# Substitutions in a minibinder against a WYL domain-containing protein

The binder covers a surface of β-strands, with adjoining loops and short helical stretches, on a WYL domain-containing protein from Microbacteriaceae. Nonpolar side chains lie among several arginines there. All structures and binding outcomes described here are computed, and none has been measured.

Target sequence: MAGQSAADLPALPRRVEPHGVVLRGGRWYLLAWDLDRHDWRVFRLDRVHPRSPGGAPFARRPLPGPDAAAVVAARAKGSADADRWPCEGAVDLELPPREVAPWVADGLLEARGEHRSRLTIGSWSWAGVLAAALRFDAPFTVVGPPELRAAAEVAAARLRGGSA

Starting binder, 78 residues: MKRYRLIIEFPSGDKLTFRSRSGSLNSNTRVLDLDDDRSPLILDVSDDDDTKSPPDFDESEDDVHKAGNATIRVVEEE

The predicted pose of the binder on its target:
Amino acid sequence: MAGQSAADLPALPRRVEPHGVVLRGGRWYLLAWDLDRHDWRVFRLDRVHPRSPGGAPFARRPLPGPDAAAVVAARAKGSADADRWPCEGAVDLELPPREVAPWVADGLLEARGEHRSRLTIGSWSWAGVLAAALRFDAPFTVVGPPELRAAAEVAAARLRGGSA
Amino acid sequence: MKRYRLIIEFPSGDKLTFRSRSGSLNSNTRVLDLDDDRSPLILDVSDDDDTKSPPDFDESEDDVHKAGNATIRVVEEE
């Protein structure tokens, strides 16, 4: 059944130059230069359908970031301040930096001694920040901000009360 | 150091094939920087890039995925 939102307006075709494909957060994205808007766009692959290929091969453009994953991450944040998550907080993990670094996609990692790391994590929600920390399956403490600390208290209460 | 080919099949039978110039695939990140010798595409886009539908699920084998009704296959090149 067709929807009745602004998304039901006729879709305009986009002429694009594909530059990268990224799987992030359970979604596939296409990074491409939009030839009509003269700007970079990040398209969800589940929301596009190709018509026909057109035109001569194009020269690769310099990306607006270090790699396609970084550009997709920035656009996925939806931040007016570019490359910033709406929720960003820090935790101290009981893991050495070498065991953390391979899994840090878009955060700041700082050594806190030989066996500890401080990791700054962003997400769309404070629960998302906590989830990212929990995935390391190691002891951690919340550094801040106060909103993350409050969210951690709520999460702990839910887990204790809801796990019965 | 590894190169990949990404094949996307849509329900219409249309296919997109991309070759990576570089890429990294692991449990947390899959990234393919695409090769330079590609032609432009014309895309129909149903929504602007809003996050309103469920995430694509990666429940299949390592090299076969779904994005909406499209099937995505990632093939490592020798």

Binder strand 4 pairs with the backbone of target His19 and Val21, and strand 5 with that of target Arg14, Val16, His49 and Arg51. Each variant is made from the template, the best design so far, and its substitutions carry forward only if it improves on that template.

## Phe10Met, Ile42Ser and Pro55Leu

Bearing Phe10Met, Ile42Ser and Pro55Leu, the binder is predicted to bind less strongly than the starting design. In strand 1, Met10 keeps target Pro50 but loses His49. In strand 5, Ser42 retains the backbone hydrogen bond to target Arg51 without packing against it, and loop residue 55 leaves target Gly26. The pose shifts. Lost packing may explain the decline, but no one substitution can be blamed.

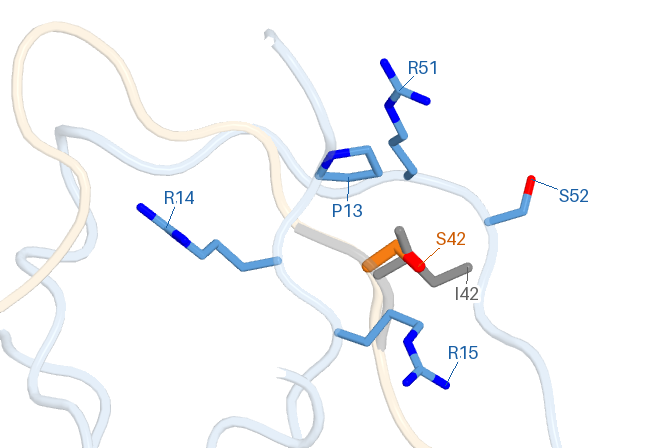
Ile42Ser, with the old side chain gray, the new one orange, and target residues including Pro13, Arg14 and Arg51 blue. In every panel, a dashed line is a polar contact in that particular model; the description keeps to bonds found in a majority of the models.

## Ile72Val

Ile72Val leaves the binder's predicted hold on the target about as it was. This strand 7 residue rests against target Trp28 before and after, so isoleucine's extra methyl group appears dispensable.

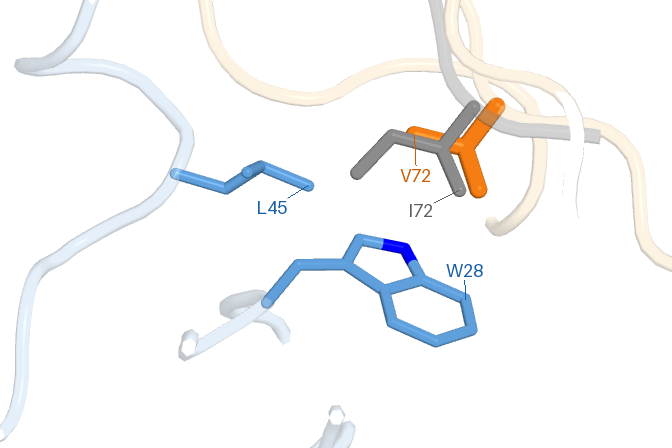
Ile72Val beside target Trp28 and Leu45, with the old binder laid onto the new pose.

## Ser12Asp, Leu41Pro and Pro55Gly

Together, Ser12Asp, Leu41Pro and Pro55Gly are predicted to be detrimental to binding. The variant cannot be placed reliably, so its contacts are unknown. In the template, Ser12 hydrogen-bonds to target His49, Pro55 touches target Gly26, and Leu41 pairs with the backbone of target Val16. Proline lacks an amide hydrogen and could disrupt that strand 5 pairing, though its effect is not isolated.

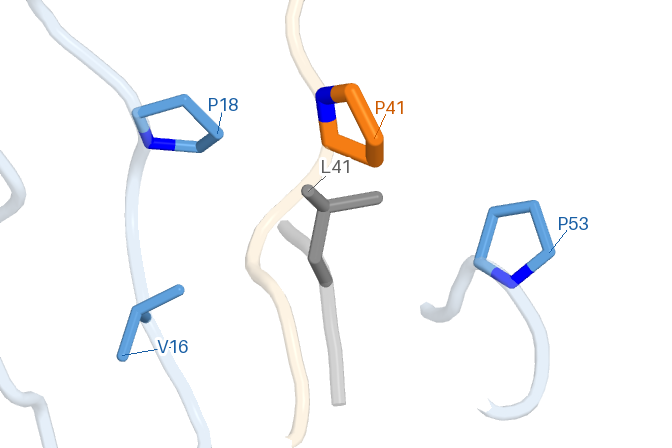
Leu41Pro laid onto the earlier design's pose, near target Val16, Pro18 and Pro53.

## Leu32Phe

Per the model, Leu32Phe probably boosts affinity for the target. Leu32, in strand 4, offers only a backbone hydrogen bond to target Val21. Phenylalanine keeps it and adds packing against target Val21 and Trp28. The larger ring plausibly covers this nonpolar patch better, even though binder Leu6 loses touch with target Trp28. This variant becomes the template.

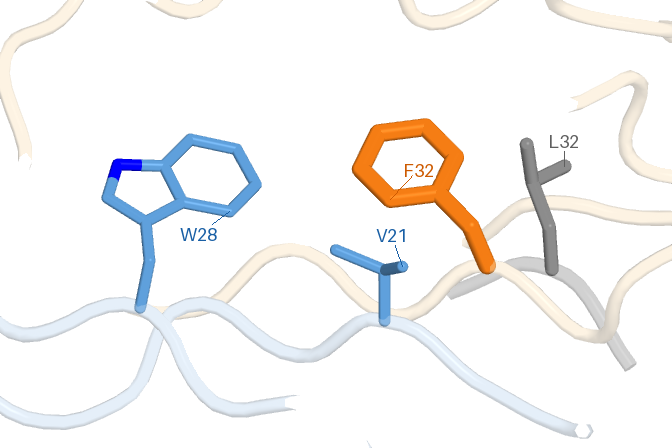
Leu32Phe with target Val21 and Trp28.

## Leu16Ile, Arg21Met and Leu43Ala

Carrying Leu16Ile, Arg21Met and Leu43Ala, the binder forms a weaker predicted interaction than the template does. Residue 16 in strand 2 still meets target Pro50, and Met21 in strand 3 stays against target Arg60 without the former like charge. Ala43 in strand 5 keeps its backbone bond but no longer reaches target Val16, Val48 or Pro50. Uncovering that hydrophobic cluster is the likeliest cost.

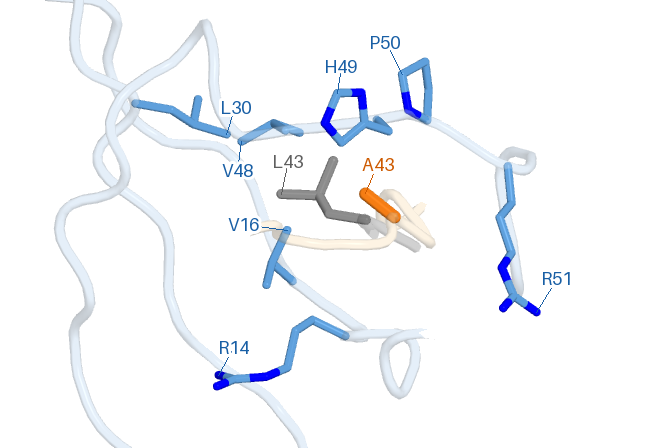
Leu43Ala among target residues including Val16, Val48 and Pro50.

## Thr29Met, Val45Met and Ile72Phe

With Thr29Met, Val45Met and Ile72Phe, the binder is expected to bind far less strongly. Loop residue 29, previously peripheral, now meets target Val22 and Ala69. Met45 in strand 5 adds target Val48 to Arg14 and Phe43, while Phe72 trades target Trp28 for Leu45 and Pro50. The pose shifts, and binder Ile8, Phe10 and Ser12 lose contacts, suggesting that the added bulk displaces the binder.

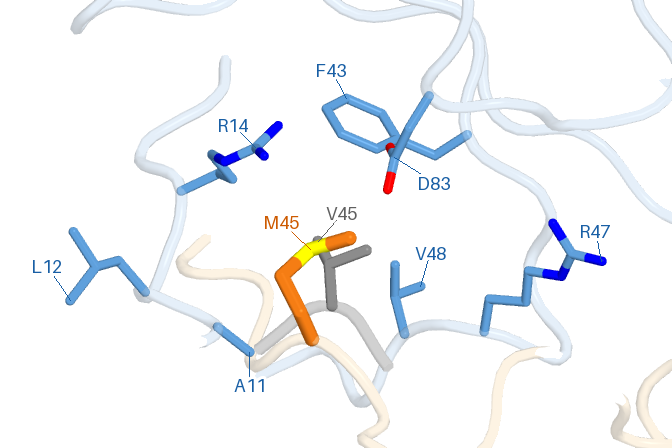
Val45Met with nearby target residues, including Arg14, Phe43 and Val48.

## Pro40Leu and His65Asn

Pro40Leu and His65Asn leave the modelled hold about level with the template's. In the loop before strand 5, Leu40 keeps proline's packing on target Leu35, Gly55 and Phe58 and adds Glu17 and Ala56. In strand 6, Asn65 gives up histidine's contact with target Trp28. Gain and loss may cancel, or both may matter little.

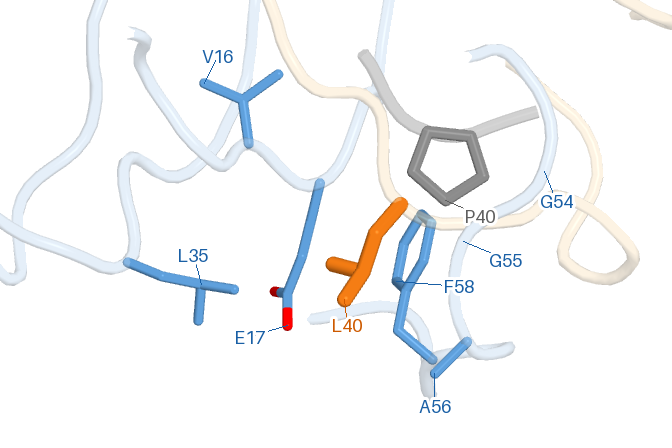
Pro40Leu near target residues including Glu17, Leu35, Ala56 and Phe58.

## Ala67Arg

Ala67Arg is predicted to harm binding relative to the template. Alanine in strand 6 sits against target Trp28, Leu45 and Asp46, whereas arginine only grazes target Asp46 and Arg47 and forms no salt bridge. Binder His65 also loses target Trp28. A long, charged side chain seems ill suited to this close fit.

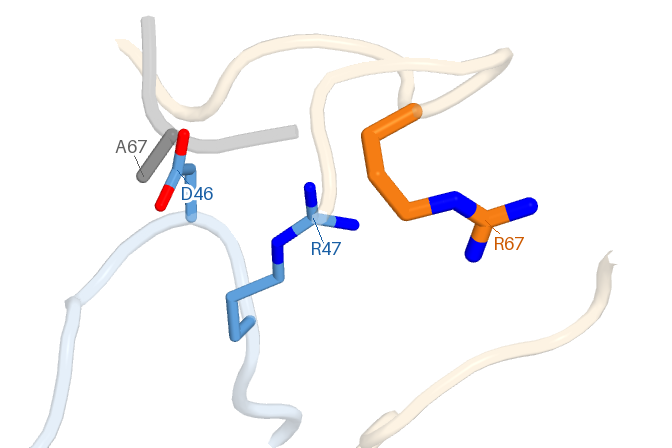
Ala67Arg beside target Asp46 and Arg47, with the old binder laid onto the new pose.

## Asp14Gln and Pro40Ala

According to the model, Asp14Gln with Pro40Ala probably raises affinity. Residue 14 in strand 2 exchanges a hydrogen bond to target His49 for one to the backbone of target Arg51, against which it also packs. Ala40 sheds proline's packing and bonds to the backbone of target Gly55 and Ala56 instead of Gly54. Its new amide hydrogen may help, although either substitution could supply the gain. Both enter the template.

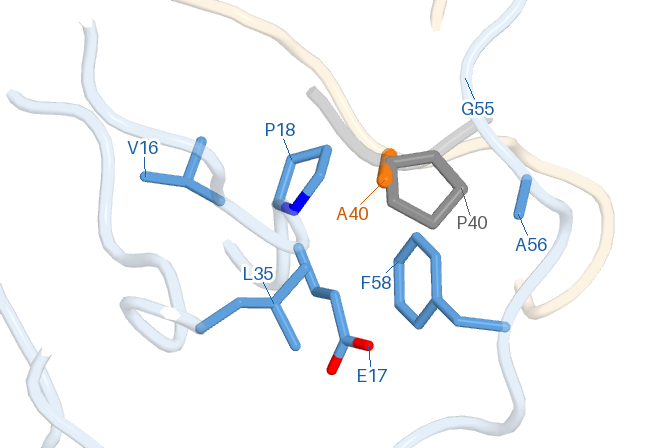
Pro40Ala with target residues including Gly55, Ala56 and Phe58.

## Phe10Arg and Leu41Lys

Carrying Phe10Arg and Leu41Lys, the binder makes a weaker computed interaction with the target. Arg10 replaces packing on target Val48 and Pro50 with hydrogen bonds to target Asp46 and His49. Lys41 loses both the pairing with target Val16 and the packing on Pro18, and the pose moves. Charged side chains appear to be poor replacements on these nonpolar sites.

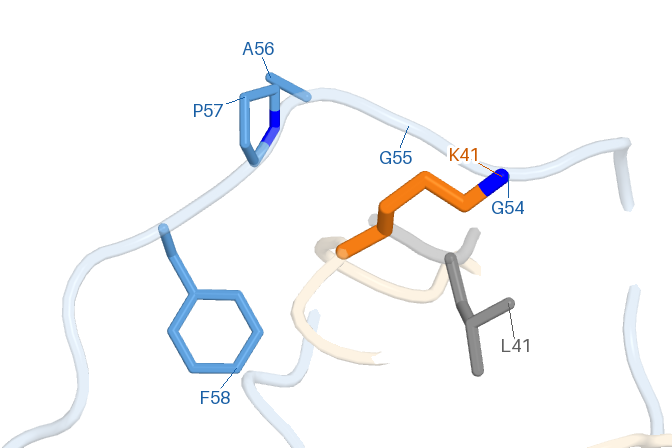
Leu41Lys near target Gly54 through Phe58, with the old binder laid onto the new pose.

## Asp36Tyr and Lys66Asp

Bearing Asp36Tyr and Lys66Asp, the binder is predicted to bind less strongly. Loop residue Asp36 only brushes target Phe58 and Arg60, as Lys66 in strand 6 does target Trp28, and neither replacement makes a lasting contact. Binder Phe10, Phe32 and Ala67 lose some packing, but the local contacts do not explain why.

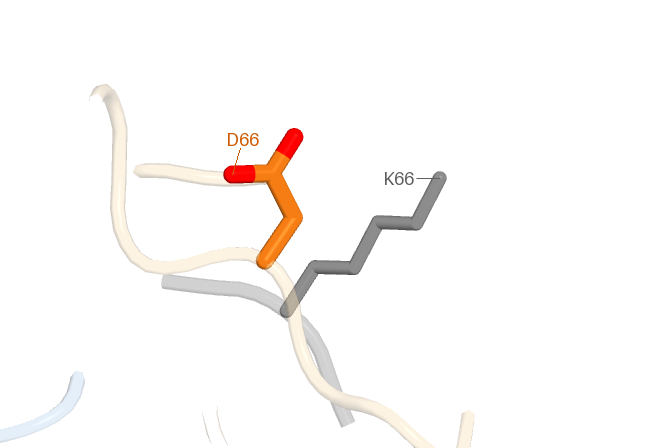
Lys66Asp, with no target residue close enough to be drawn.

## Arg38Asp and Ala40Val

Arg38Asp and Ala40Val leave the predicted hold essentially unchanged. Loop residue 38 stays on target Phe58, losing a hydrogen bond to target Pro18 but also a like charge near Arg60. Val40 preserves alanine's backbone bonds and adds packing on target Leu35 and Phe58. As with leucine, extra packing here comes with no evident net benefit.

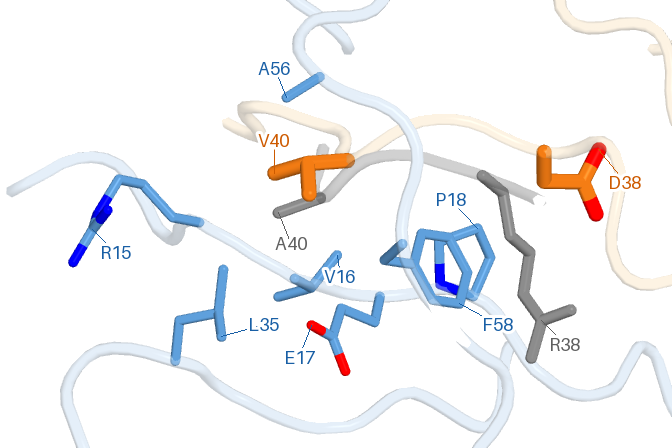
Ala40Val and Arg38Asp with target residues including Pro18, Leu35 and Phe58.

## Leu6Arg, Ala40Phe and Asp48Glu

The combination of Leu6Arg, Ala40Phe and Asp48Glu is expected to be detrimental to binding. Residue 6 in strand 1 moves from target Val21 to Trp28. Phe40 keeps the backbone bonds and adds packing that includes target Glu17 and Leu35, while loop residue 48 gains a backbone hydrogen bond to target Arg47. Losses elsewhere, including the pairing of binder Arg30 with target Leu23, may outweigh these additions.

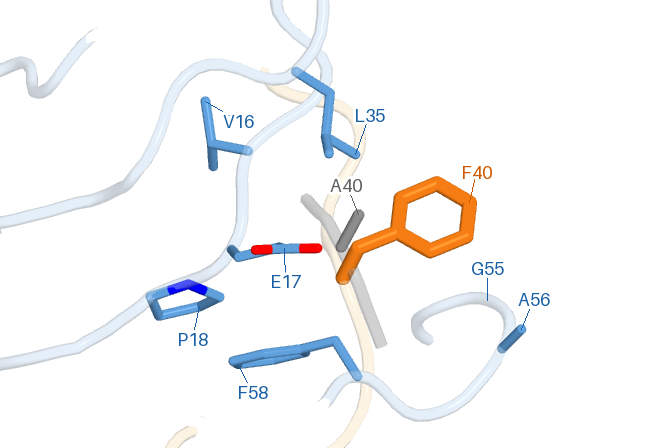
Ala40Phe near target residues including Glu17, Leu35, Gly55 and Ala56.

## Phe10Leu and Leu43Asp

Per the model, Phe10Leu with Leu43Asp probably lowers affinity sharply. Leu10 keeps target Pro50 but exchanges Val48 for Asp46. Asp43 abandons target Val16, Val48 and Pro50 for a salt bridge with Arg51, and its backbone partner switches from target Arg14 to His49. The pose shifts and binder Ala40 loses its backbone bonds. As with Leu43Ala, the result suggests that this cluster needs a substantial nonpolar side chain.

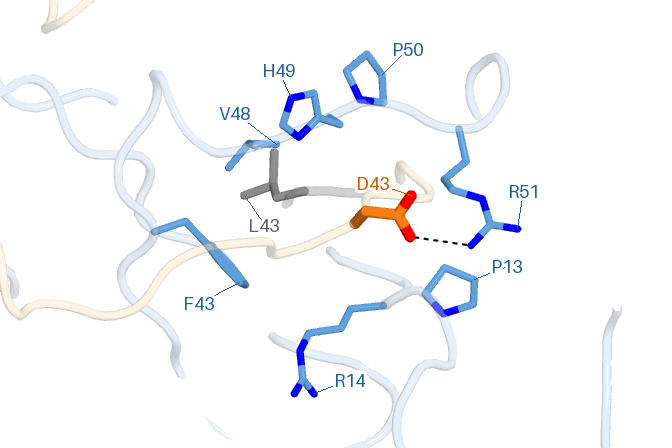
Leu43Asp with target residues including Arg14, Val48, His49 and Arg51.

## Ser12Asn, Leu16Tyr and Val31Gly

Carrying Ser12Asn, Leu16Tyr and Val31Gly, the binder forms a stronger predicted interaction than the template does. Loop residue Ser12 has no stable contact in the template, whereas Asn12 lies against target His49 and hydrogen-bonds to the backbone of Pro50. Tyr16 keeps leucine's contact with target Pro50, and Gly31 in strand 4 gives up packing on target Ala69. Asparagine's longer reach is a plausible but unisolated cause. All three substitutions enter the template.

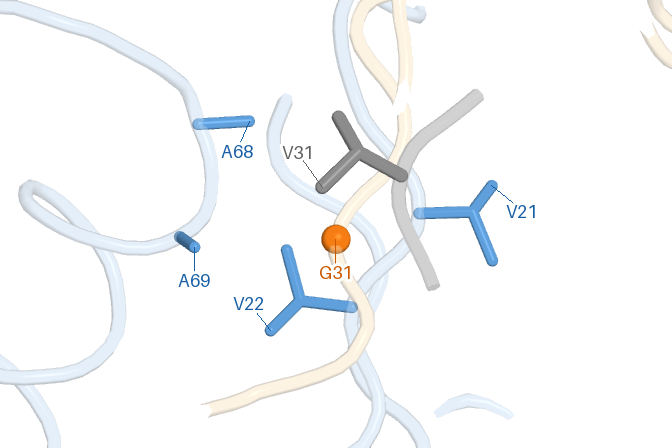
Val31Gly beside target Val21, Val22, Ala68 and Ala69.

## Asp36Glu

With Asp36Glu, the binder is expected to bind less strongly. In this template Asp36 rests against target Arg60, while glutamate finds no steady partner. Binder Pro11 also loses target Asp46 and His49. Since charge is conserved and tyrosine likewise makes no lasting contact, the loop may favor a short side chain.

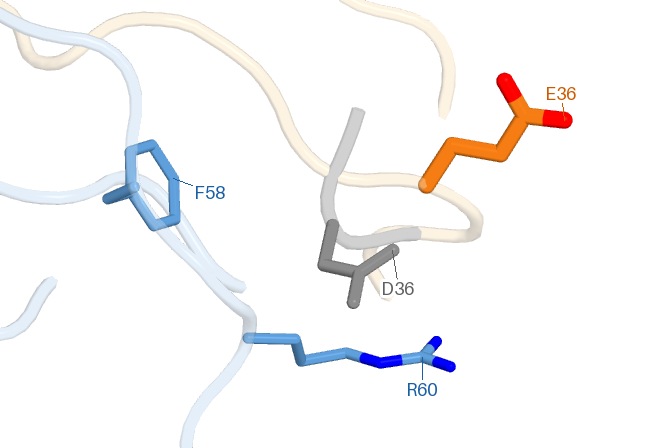
Asp36Glu with target Phe58 and Arg60.

## Val45Phe

Val45Phe leaves the predicted hold far looser than the template's. Both side chains touch target Phe43, so that contact does not explain the drop. Elsewhere, despite some gains, binder Ile8 loses target Leu45 and binder Pro11 loses target Asp46 and His49. Together with the Val45Met variant, this suggests that bulk here unsettles other parts of the interface.

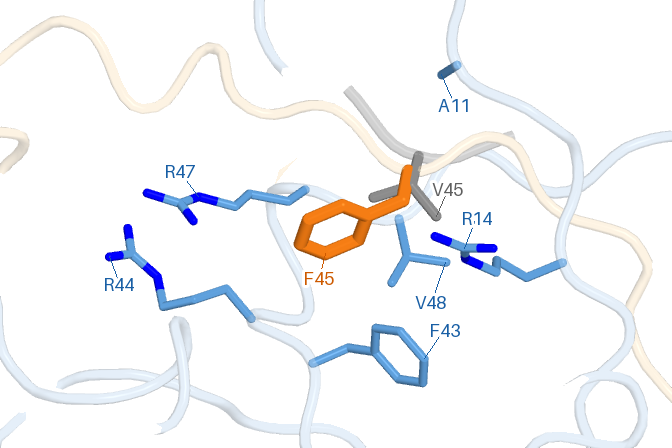
Val45Phe among target residues including Arg14, Phe43, Arg47 and Val48.

## The resulting design

The best design combines Ser12Asn, Asp14Gln, Leu16Tyr, Val31Gly, Leu32Phe and Pro40Ala. It is predicted to bind far better than the starting design, and its interface is modelled with confidence.

Final sequence: MKRYRLIIEFPNGQKYTFRSRSGSLNSNTRGFDLDDDRSALILDVSDDDDTKSPPDFDESEDDVHKAGNATIRVVEEE

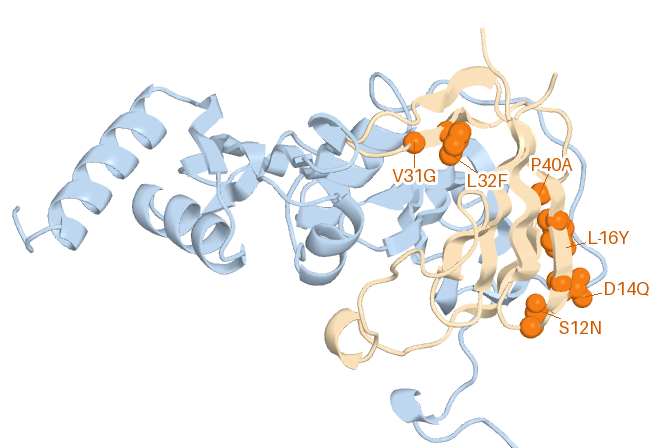
The whole final complex, with the target pale blue, the binder pale orange, and side chains that differ from the start as orange spheres.

## What the target wants from a binder

The predictions favor backbone pairing through binder strands 4 and 5, supported by nonpolar side chains of fitting size. Leu41 covers target Pro18, Leu43 covers target Val16, Val48 and Pro50, and Phe10 shares that patch. Small residues suit position 45, with valine against target Phe43, and position 67, with alanine against target Trp28. Isoleucine and valine serve about equally at 72.

Phenylalanine at binder position 32 is the only gain shown in isolation, although its side-chain contacts do not persist in the final model. Alanine at 40, neutral amides at 12 and 14, tyrosine at 16 and glycine at 31 are favored only as parts of combinations. Aspartate is preferred at 36, near target Arg60.

The predictions argue against bulk at binder position 45, arginine at 67 and lengthening at 36. With less certainty, because the substitutions come in groups, they also disfavor charge at 10, 41 or 43, proline at 41 and truncation of Leu43. New contacts tend not to help when they cost existing strand pairing or hydrophobic packing.